Substitutions in an antibody Fv designed against human proteasome assembly chaperone 3

Proteasome assembly chaperone 3 is a human protein that helps build the 20S proteasome core. The site considered here lies mainly on two helices, with a strand and loops at its edges, and it mixes charged side chains with nonpolar patches.

Target sequence: MEDTPLVISKQKTEVVCGVPTQVVCTAFSSHILVVVTQFGKMGTLVSLEPSSVASDVSKPVLTTKVLLGQDEPLIHVFAKNLVAFVSQEAGNRAVLLAVAVKDKSMEGLKALREVIRVCQVW

Starting Fv: VH: QVQLVQSGAEVKKPGASVKVSCKASGYTSTDAYVNWVRQAPGQGLEWMGDIYLKIGSTQYDKKFQGRVTMTRDTSISTAYMELSRLRSDDTAVYYCARELLSPDPDEEDHVWGQGTTVTVSS VL: DIQMTQSPSFLSASVGDRVTITCRASQGVELMLAWYQQKPEKAPKRLIYAIDKLQSGVPSRFSGSGSGTEFTLTISSLQPEDFATYYCQQELLYPLTFGQGTKLEIK

The two are predicted to dock like this:
């Protein structure tokens, strides 16, 4: 008996809005882990879970919870805008996001989404 | 001021291909998306796909998957959209639109080309 | 795909009127909502991004609002140059769908 589970991971370093940014995406059976870090910092750990609040289960509502770090309204909005596409493309799998990003502007967010897409493991 | 200049109008027969170019004059940052949007006569705007110039990664609407290819040549600040196996309902004006992801406050960050009319008739 | 539905499809108004156009998404789009203006025979231009952020050079009579699945574009005092077709677009999930458009005509 053998078969070691395969954990698929990709990483990329890019300059986003002038700041060196490291992205790592790792696929687990029930979750996608997304790490976005600047300045070597761990940042805030956010859990994003799809849930079916409406009658249409094909269009789930994302629920966010801060697991570690400061829990402020901006991080919830930022997290959803940053990785909702990961959850949907991964068949509504939950996303665990570790994010340490100084500039949370819409322009920076779109650039970060593209780096995450380069690291697609789903 | 950045301008996007598109290639000239095309008349094509069904089954042929068309390749539309979109050249940026002036500022040429590669931290940008080029979107391709078409508009059939008397109709609304239809998003076809985009390309992230920095990496060359693309996303297409499923409607065009397998028929559309978006590329760029950053050395000449030009993006391309090629649509194959043309049908009469592909008759439209095709627009490119560029969005900068790291804009200077005094720079225009979202610019459209003038449009390229493609007529598909037998 | 996220369906974007605008209302009304056609709107007739006079110079000086306050005009509102609504856009409904088939699911939440967070902050990823933009508004475009297209005049006849011209390319579109973006007026508003991120729900309520005005593009540089766009007159302050234009404003955006909304959240969740419902968004509005408001022109506080209609000018002659504002007669055009207006589109909303969501940018949260591919494909980046447009609404069907609202044609604003002179009364």
């Amino acid at each position: 008996m053998e078969d070691t589970p395969l954990v698929i991971s990709k990483q990329k370093t890019e300059v986003v809005c002038g700041v060196p940014t490291q992205v790592v995406c790792t696929a687990f059976s029930s979750h996608i882990l997304v790490v976005v870090t600047q300045f070597g910092k761990m940042g805030t750990l956010v859990s994003l879970e799809p849930s079916s609040v409406a009658s249409d289960v094909s269009k789930p509502v994302l629920t966010t919870k801060v697991l570690l770090g400061q829990d402020e309204p901006l991080i919830h909005v930022f997290a959803k805008n940053l990785v909702a596409f990961v959850s949907q493309e991964a068949g509504n799998r939950a996303v665990l996001l570790a994010v340490a990003v100084k500039d949370k502007s819409m322009e920076g967010l779109k650039a970060l989404r593209e780096v995450i897409r380069v690291c697609q493991v789903w | 001021q950045v301008q996007l200049v598109q290639s000239g109008a095309e008349v094509k027969k069904p089954g042929a291909s068309v390749k539309v170019s979109c050249k940026a004059s002036g500022y040429t940052s590669t931290d940008a998306y080029v979107n391709w949007v078409r508009q059939a006569p008397g109709q609304g705007l239809e998003w076809m796909g985009d390309i992230y110039l920095k990496i060359g990664s693309t996303q297409y609407d499923k409607k065009f998957q397998g028929r559309v290819t978006m590329t760029r040549d950053t050395s000449i600040s030009t993006a391309y959209m090629e649509l194959s196996r043309l049908r009469s309902d592909d008759t439209a004006v095709y627009y490119c639109a560029r969005e900068l992801l790291s804009p200077d406050p005094d720079e225009e960050d979202h610019v459209w080309g003038q449009g390229t009319t493609v007529t598909v008739s037998s | 795909d996220i369906q974007m539905t605008q209302s009304p499809s056609f709107l007739s108004a006079s110079v000086g009127d306050r005009v509102t156009i609504t856009c409904r998404a088939s699911q939440g789009v967070e902050l990823m909502l933009a508004w475009y203006q297209q005049k006849p025979e011209k390319a579109p231009k973006r007026l508003i991004y991120a729900i309520d952020k005005l593009q540089s050079g766009v007159p302050s009579r234009f404003s955006g609002s909304g959240s969740g699945t419902e968004f509005t574009l408001t022109i506080s005092s209609l000018q002659p140059e504002d007669f055009a077709t207006y589109y909303c677009q969501q940018e949260l999930l591919y494909p980046l769908t447009f609404g069907q458009g609202t044609k604003l005509e002179i009364k």

Binder residues carry the prefix H: (heavy chain) or L: (light chain), and unprefixed residues belong to the target. Numbering runs sequentially along each chain rather than following an antibody scheme. All structures and binding outcomes are computed, not measured. Each round modifies the running best, initially the starting Fv.

In round 1, L:Leu93Tyr in CDR-L3 greatly increases the predicted affinity for the target. The leucine rests against Phe85 and Gln88, while the tyrosine also reaches Ala84, and elsewhere H:Gln59 gains a hydrogen bond to Arg117. Fuller coverage of this partly nonpolar helical patch may explain the gain. The variant becomes the running best.

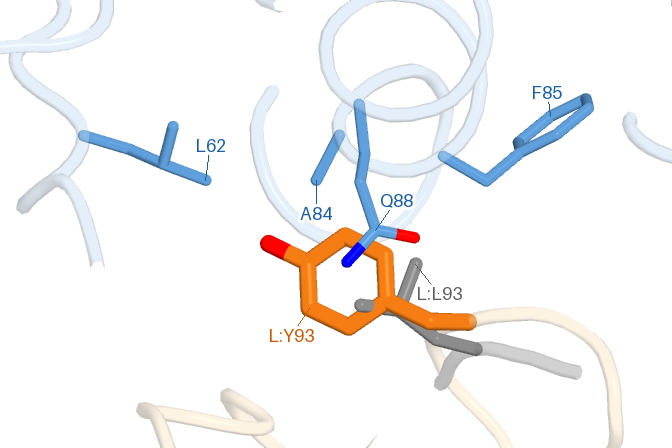
L:Leu93Tyr is shown beside Ala84, Phe85 and Gln88, with the old side chain gray, the new one orange and target residues blue. Here and below, any dashes link polar atoms that lie close in one sampled model; the text follows the consensus of the predictions, so the two can differ.

In round 2, L:Glu30Leu/L:Leu31Ser in CDR-L1 seems, in the model, to strongly disfavor complex formation. Beforehand, L:Glu30 lies against Lys80 and Asn81, and L:Leu31 touches Val77, Asn81 and Met106 while its backbone hydrogen-bonds to Asn81. The variant cannot be placed reliably on the target. Losing either an acid near a lysine or a nonpolar side chain over valine and methionine could be responsible.

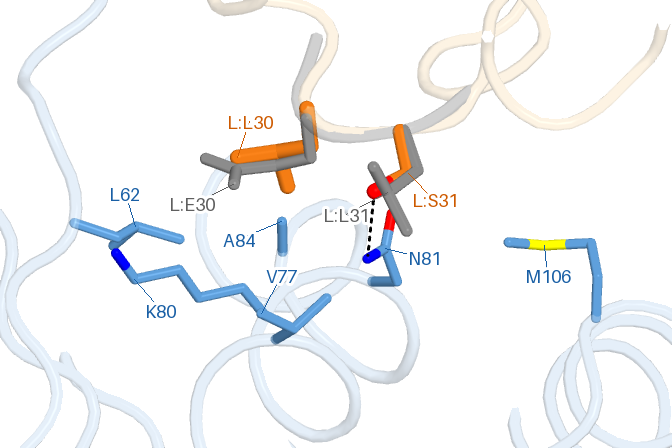
L:Glu30Leu/L:Leu31Ser is shown with Val77, Lys80, Asn81 and Met106.

With L:Leu92Phe in CDR-L3, round 3, recognition of the target is expected to deteriorate sharply. Phenylalanine keeps the leucine's contacts with Asn81 and Ala84 and its backbone hydrogen bond to Arg113, and adds Lys80. However, L:Leu31 no longer packs against Asn81 or Met106, which suggests that the ring crowds the neighboring loop.

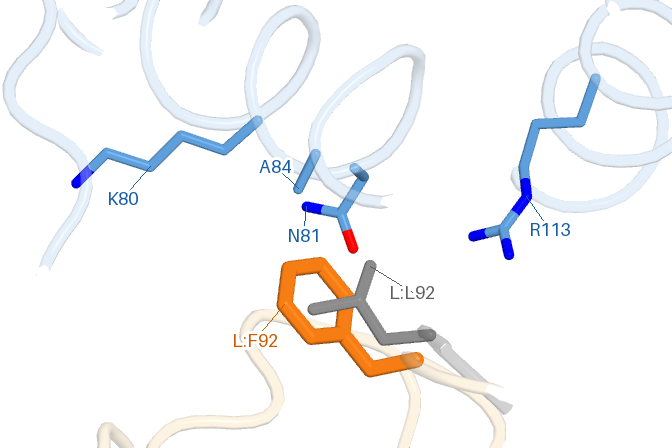
L:Leu92Phe is shown with Lys80, Asn81, Ala84 and Arg113.

In round 4, L:Met32Leu in CDR-L1 lowers the predicted affinity. Methionine touches Met106 and Arg113, whereas leucine touches Leu109 and Arg113, and L:Tyr49 gains a hydrogen bond to Glu107. These contacts offer no clear reason for the decline.

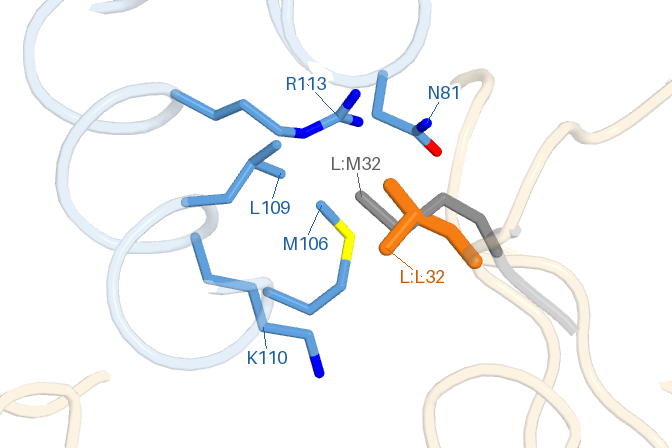
L:Met32Leu is shown with Met106, Leu109 and Arg113.

Relative to the running best, L:Glu30Gly/L:Met32Leu in round 5 is predicted to strongly disfavor complex formation. No dependable bound arrangement emerges, so the new contacts are unknown. Glycine removes the side chain that met Lys80 and Asn81 and may loosen CDR-L1, compounding the cost seen for the leucine alone.

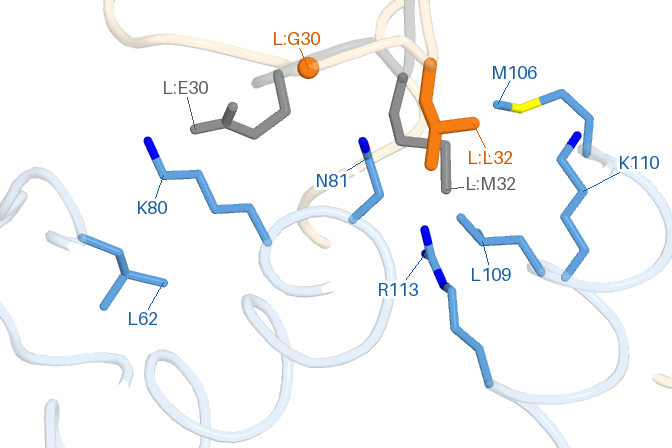
L:Glu30Gly/L:Met32Leu is shown with Lys80, Asn81, Met106 and Arg113.

When H:Gln59Glu/L:Leu31Gln is made in round 6, modelled recognition deteriorates greatly. H:Gln59 in CDR-H2 had been hydrogen-bonded to Arg117, and L:Leu31 had covered Val77 and Met106. The variant's placement is uncertain. A polar amide may suit that nonpolar patch poorly, but its effect cannot be separated from that of the added charge.

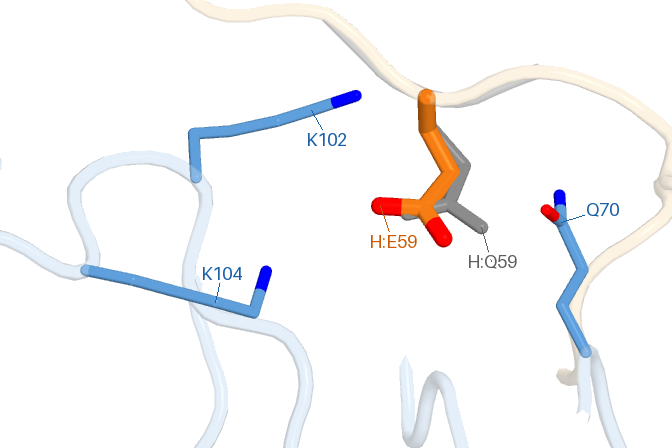
H:Gln59Glu is shown near Gln70, Lys102 and Lys104, with the old binder superimposed on the new pose.

In round 7, H:Ile55Leu/H:Ser57Thr in CDR-H2 raises the predicted affinity. Leucine keeps the isoleucine's contact with Glu14 on the strand but not that with Val118, and threonine preserves the serine's hydrogen bond to Glu114. The contacts do not explain the gain, and neither substitution can be credited alone. Both join L:Tyr93 in the running best.

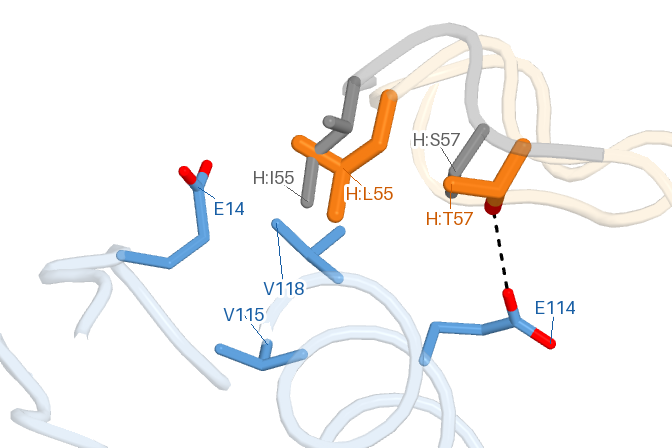
H:Ile55Leu/H:Ser57Thr is shown with Glu14, Glu114, Val115 and Val118.

In round 8, H:Asp109Lys/L:Leu92Phe appears to disfavor formation of the modelled complex. In CDR-H3, the lysine replaces a like-charge approach to Glu107 with a salt bridge, while the phenylalanine loses the leucine's contact with Asn81. The setback is milder than in round 3, so the charge reversal may offset part of the ring's cost, although the backgrounds differ.

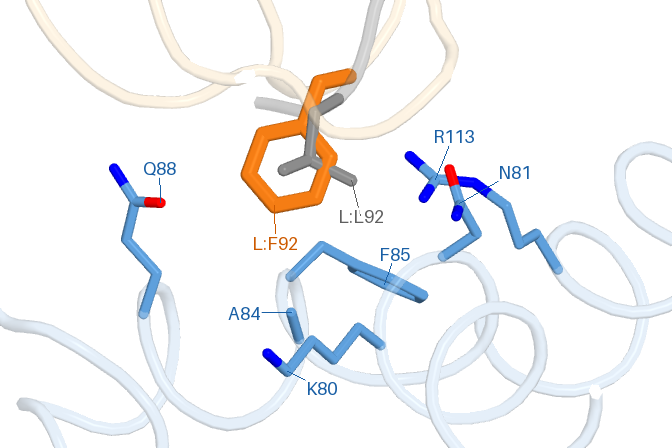
L:Leu92Phe is shown with Asn81, Ala84, Phe85 and Arg113.

With H:Tyr52Phe/L:Leu92Phe in round 9, recognition is predicted to deteriorate markedly. The CDR-H2 ring lies against Glu114 with or without its hydroxyl. L:Phe92 reaches Lys80, and the backbone hydrogen bond from L:Leu31 to Asn81 disappears. This resembles the result for L:Leu92Phe alone and says little about the hydroxyl.

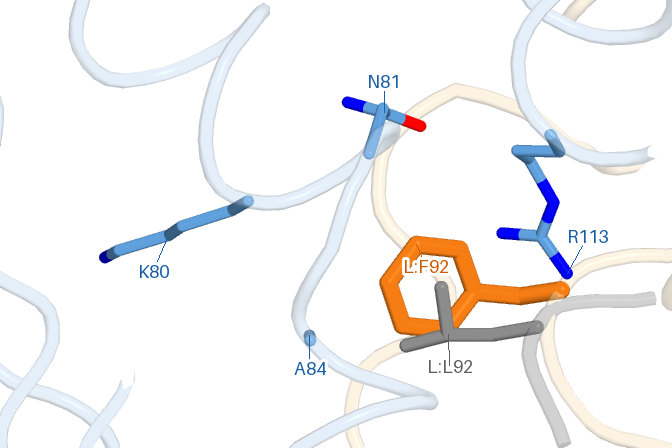
L:Leu92Phe is shown among Lys80, Asn81, Ala84 and Arg113.

In round 10, L:Tyr49Gln/L:Tyr93Met decreases the computed affinity. Framework position L:49 only grazes the target with either side chain. L:Met93 holds Phe85 and Gln88 but gives up Ala84, which fits the idea that coverage of this patch matters, though a framework effect remains possible.

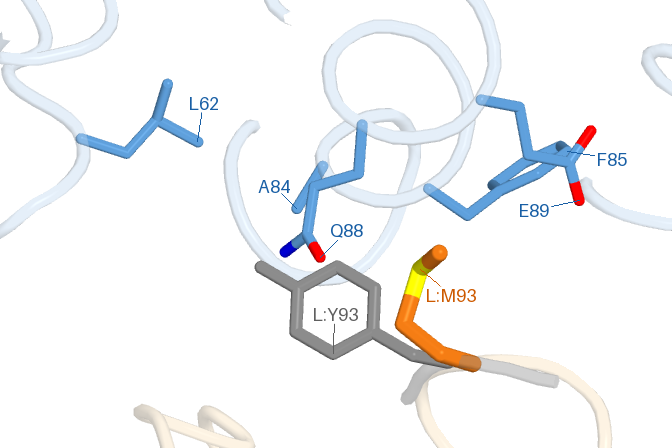
L:Tyr93Met is shown with Ala84, Phe85 and Gln88.

In round 11, H:Ser102Asp is predicted to leave complex formation essentially unaffected. Neither side chain makes a lasting contact with the target from this CDR-H3 position, so the added charge probably faces solvent. The substitution is not retained.

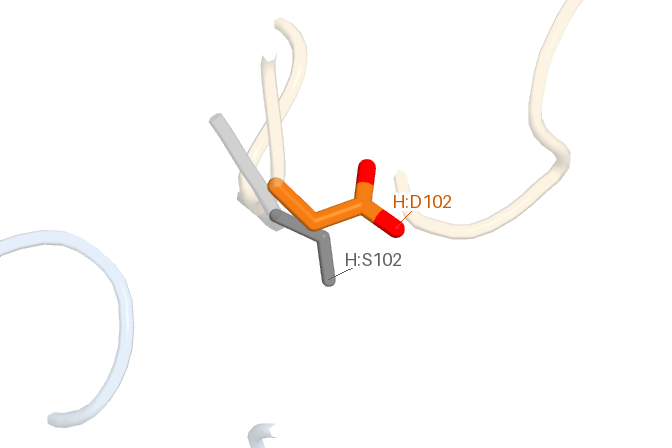
H:Ser102Asp is shown with no target residue near enough to draw.

Should H:Pro103Lys/L:Leu92Tyr be made, as in round 12, recognition is expected to deteriorate severely. In CDR-H3, the proline's packing against Glu107 gives way to a salt bridge with the target's Asp103. L:Tyr92 reaches Lys80, but the backbone hydrogen bonds from this position to Arg113 and from L:Leu31 to Asn81 are lost. The new charge pairing apparently cannot compensate.

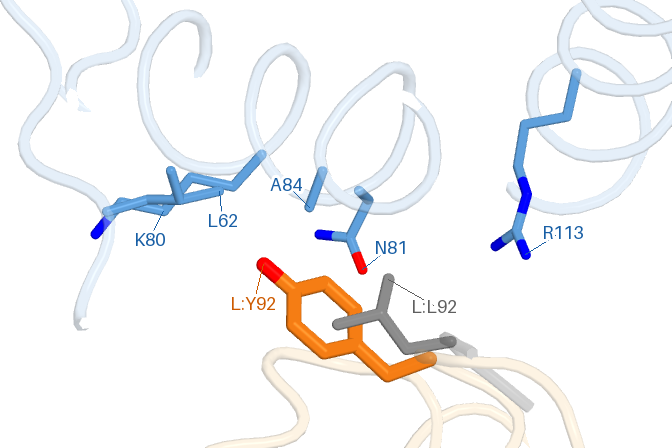
L:Leu92Tyr is shown with Lys80, Asn81, Ala84 and Arg113.

In round 13, L:Leu92Tyr alone greatly reduces the predicted affinity. Packing against Asn81 and Ala84 persists, and L:Glu30 gains a salt bridge to Lys80, but the same backbone hydrogen bonds vanish. The tyrosine is thus sufficient for a large loss. As with phenylalanine, its bulk probably keeps the light-chain loops from seating closely.

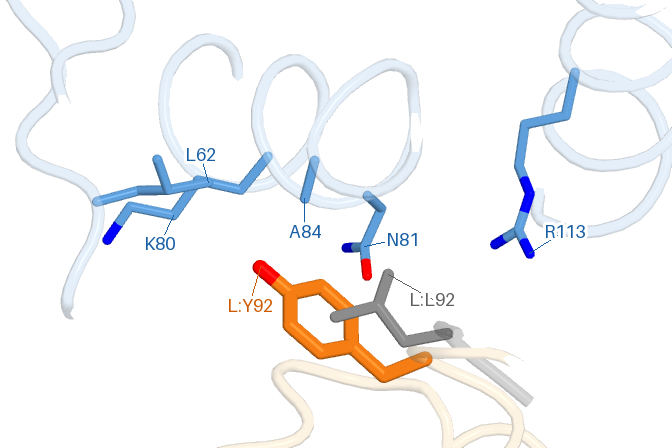
L:Leu92Tyr is shown among Leu62, Lys80, Asn81, Ala84 and Arg113.

In round 14, H:Thr57Asn/L:Met32Asn seems to leave modelled complex formation about the same. H:Asn57 maintains the hydrogen bond to Glu114. L:Asn32 trades packing against Met106 and Arg113 for hydrogen bonds to Asn81 and Arg113, while L:Glu91 loses its backbone bond to Arg113. Polar contacts may be able to replace packing here, but the pair is not carried forward.

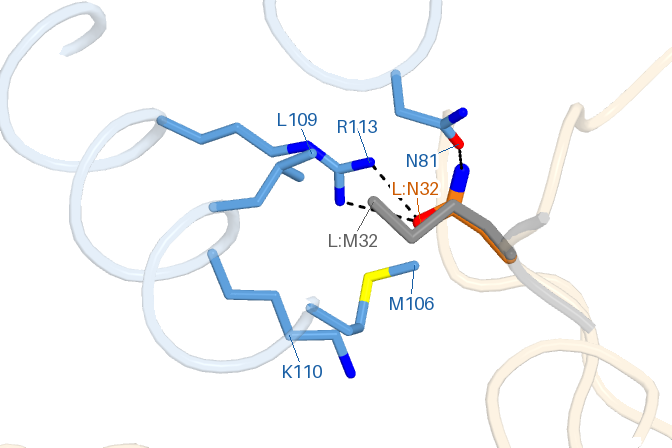
L:Met32Asn is shown with Asn81, Met106 and Arg113.

With H:Leu101Asp/L:Tyr93Gln in round 15, predicted recognition deteriorates greatly. H:Leu101 in CDR-H3 had covered Lys110 and Ala111, and L:Tyr93 the patch around Phe85. The model finds no convincing way to seat the variant. Both substitutions put smaller polar groups at packing positions, and either could account for the loss.

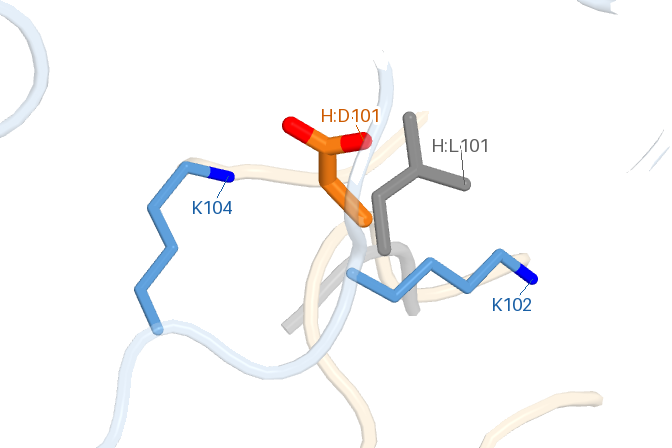
H:Leu101Asp is shown near Lys102 and Lys104, with the old binder superimposed on the new pose.

In round 16, H:Glu99Asp in CDR-H3 sharply lowers the predicted affinity. Glutamate forms a salt bridge with Lys110, whereas aspartate makes no stable target contact, and H:Tyr33 also loses touch with that lysine. The charge is unchanged, so the likely cause is a side chain one methylene too short.

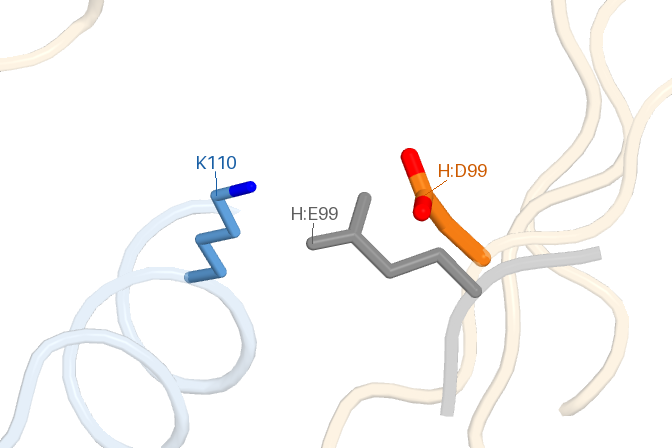
H:Glu99Asp is shown with Lys110.

In round 17, H:Tyr33Leu/L:Tyr93Leu is predicted to favor complex formation slightly. In CDR-H1, H:Leu33 still lies against Glu114 but gives up the tyrosine's hydrogen bond to it and its contact with Lys110. H:Gln59 now hydrogen-bonds to Glu114 and H:Thr57 reaches Val118, although the acidic H:Asp50 comes close to Glu114. The restored L:Leu93 touches Ala84 as well as Phe85 and Gln88, unlike in the starting Fv, which may explain why reversing round 1 is tolerated. The pair enters the running best, with neither substitution separately credited.

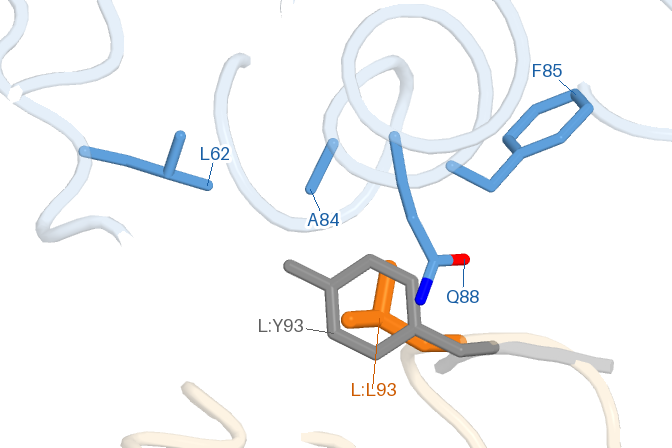
L:Tyr93Leu is shown with Ala84, Phe85 and Gln88.

With H:Thr57Ser/L:Met32Leu in round 18, recognition is expected to continue largely unaltered. Serine keeps the hydrogen bond to Glu114 and the contact with Arg117 but loses Val118. Leucine retains the methionine's contacts with Asn81, Met106 and Leu109 but not Lys110 or Arg113. Renewed packing of L:Leu31 against Asn81 and Met106 may balance these losses. The pair is not retained.

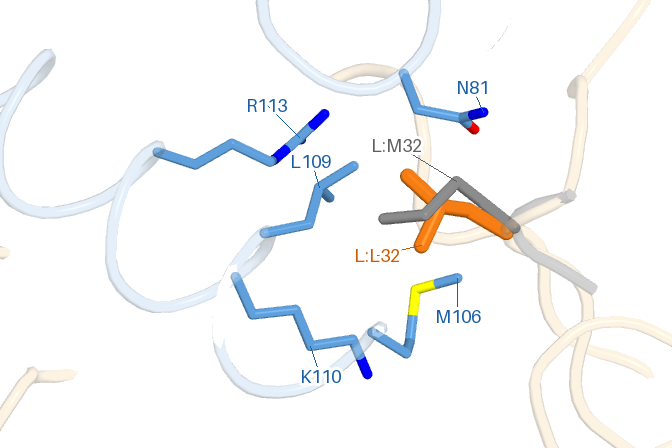
L:Met32Leu is shown with Asn81, Met106, Leu109, Lys110 and Arg113.

The best design overall is that of round 17, which differs from the start by H:Tyr33Leu/H:Ile55Leu/H:Ser57Thr. It is predicted to bind far better than the starting Fv, and its interface is modelled with confidence.

Final Fv: VH: QVQLVQSGAEVKKPGASVKVSCKASGYTSTDALVNWVRQAPGQGLEWMGDIYLKLGTTQYDKKFQGRVTMTRDTSISTAYMELSRLRSDDTAVYYCARELLSPDPDEEDHVWGQGTTVTVSS VL: DIQMTQSPSFLSASVGDRVTITCRASQGVELMLAWYQQKPEKAPKRLIYAIDKLQSGVPSRFSGSGSGTEFTLTISSLQPEDFATYYCQQELLYPLTFGQGTKLEIK

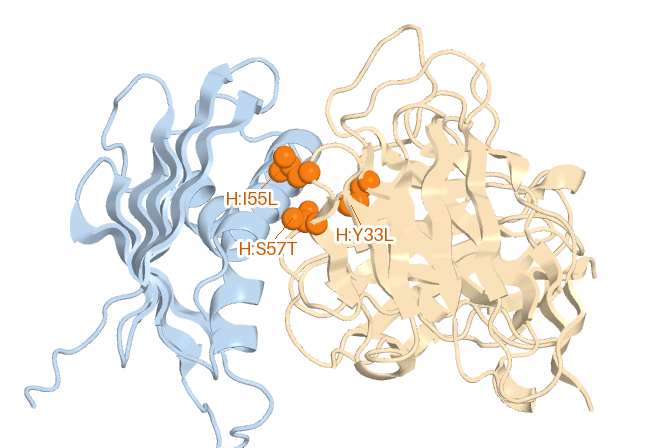
The whole final complex is shown with the target pale blue, the binder pale orange and the side chains that differ from the start as orange spheres.

Against this target, the predictions favor a binder that surrounds Lys110 with acids long enough to reach it, glutamate at H:99 together with L:Glu91, while H:Leu101 packs alongside. Around Glu114, they favor hydrogen-bond donors at H:57 and H:59, with packing from H:Leu33 and H:Tyr52. At the strand edge, the best model pairs H:Lys54 with Glu14 and sets H:Leu55 against Glu14, Val115 and Val118.

On the light chain, the predictions favor leucine at L:92, intact backbone hydrogen bonds to Asn81 and Arg113, and a side chain at L:93 that spans Ala84, Phe85 and Gln88, whether tyrosine or leucine according to context. They also support keeping L:Glu30, L:Leu31 and, in the heavy chain, H:Leu101, although that evidence comes only from paired substitutions. Methionine is the safest choice at L:32, where tolerance depends on the accompanying residues. The changes to avoid are aromatic rings at L:92, a shortened acid at H:99 and, less certainly, polar replacements at L:31, L:93 and H:101. In these models, an added salt bridge does not rescue a side chain that fits poorly.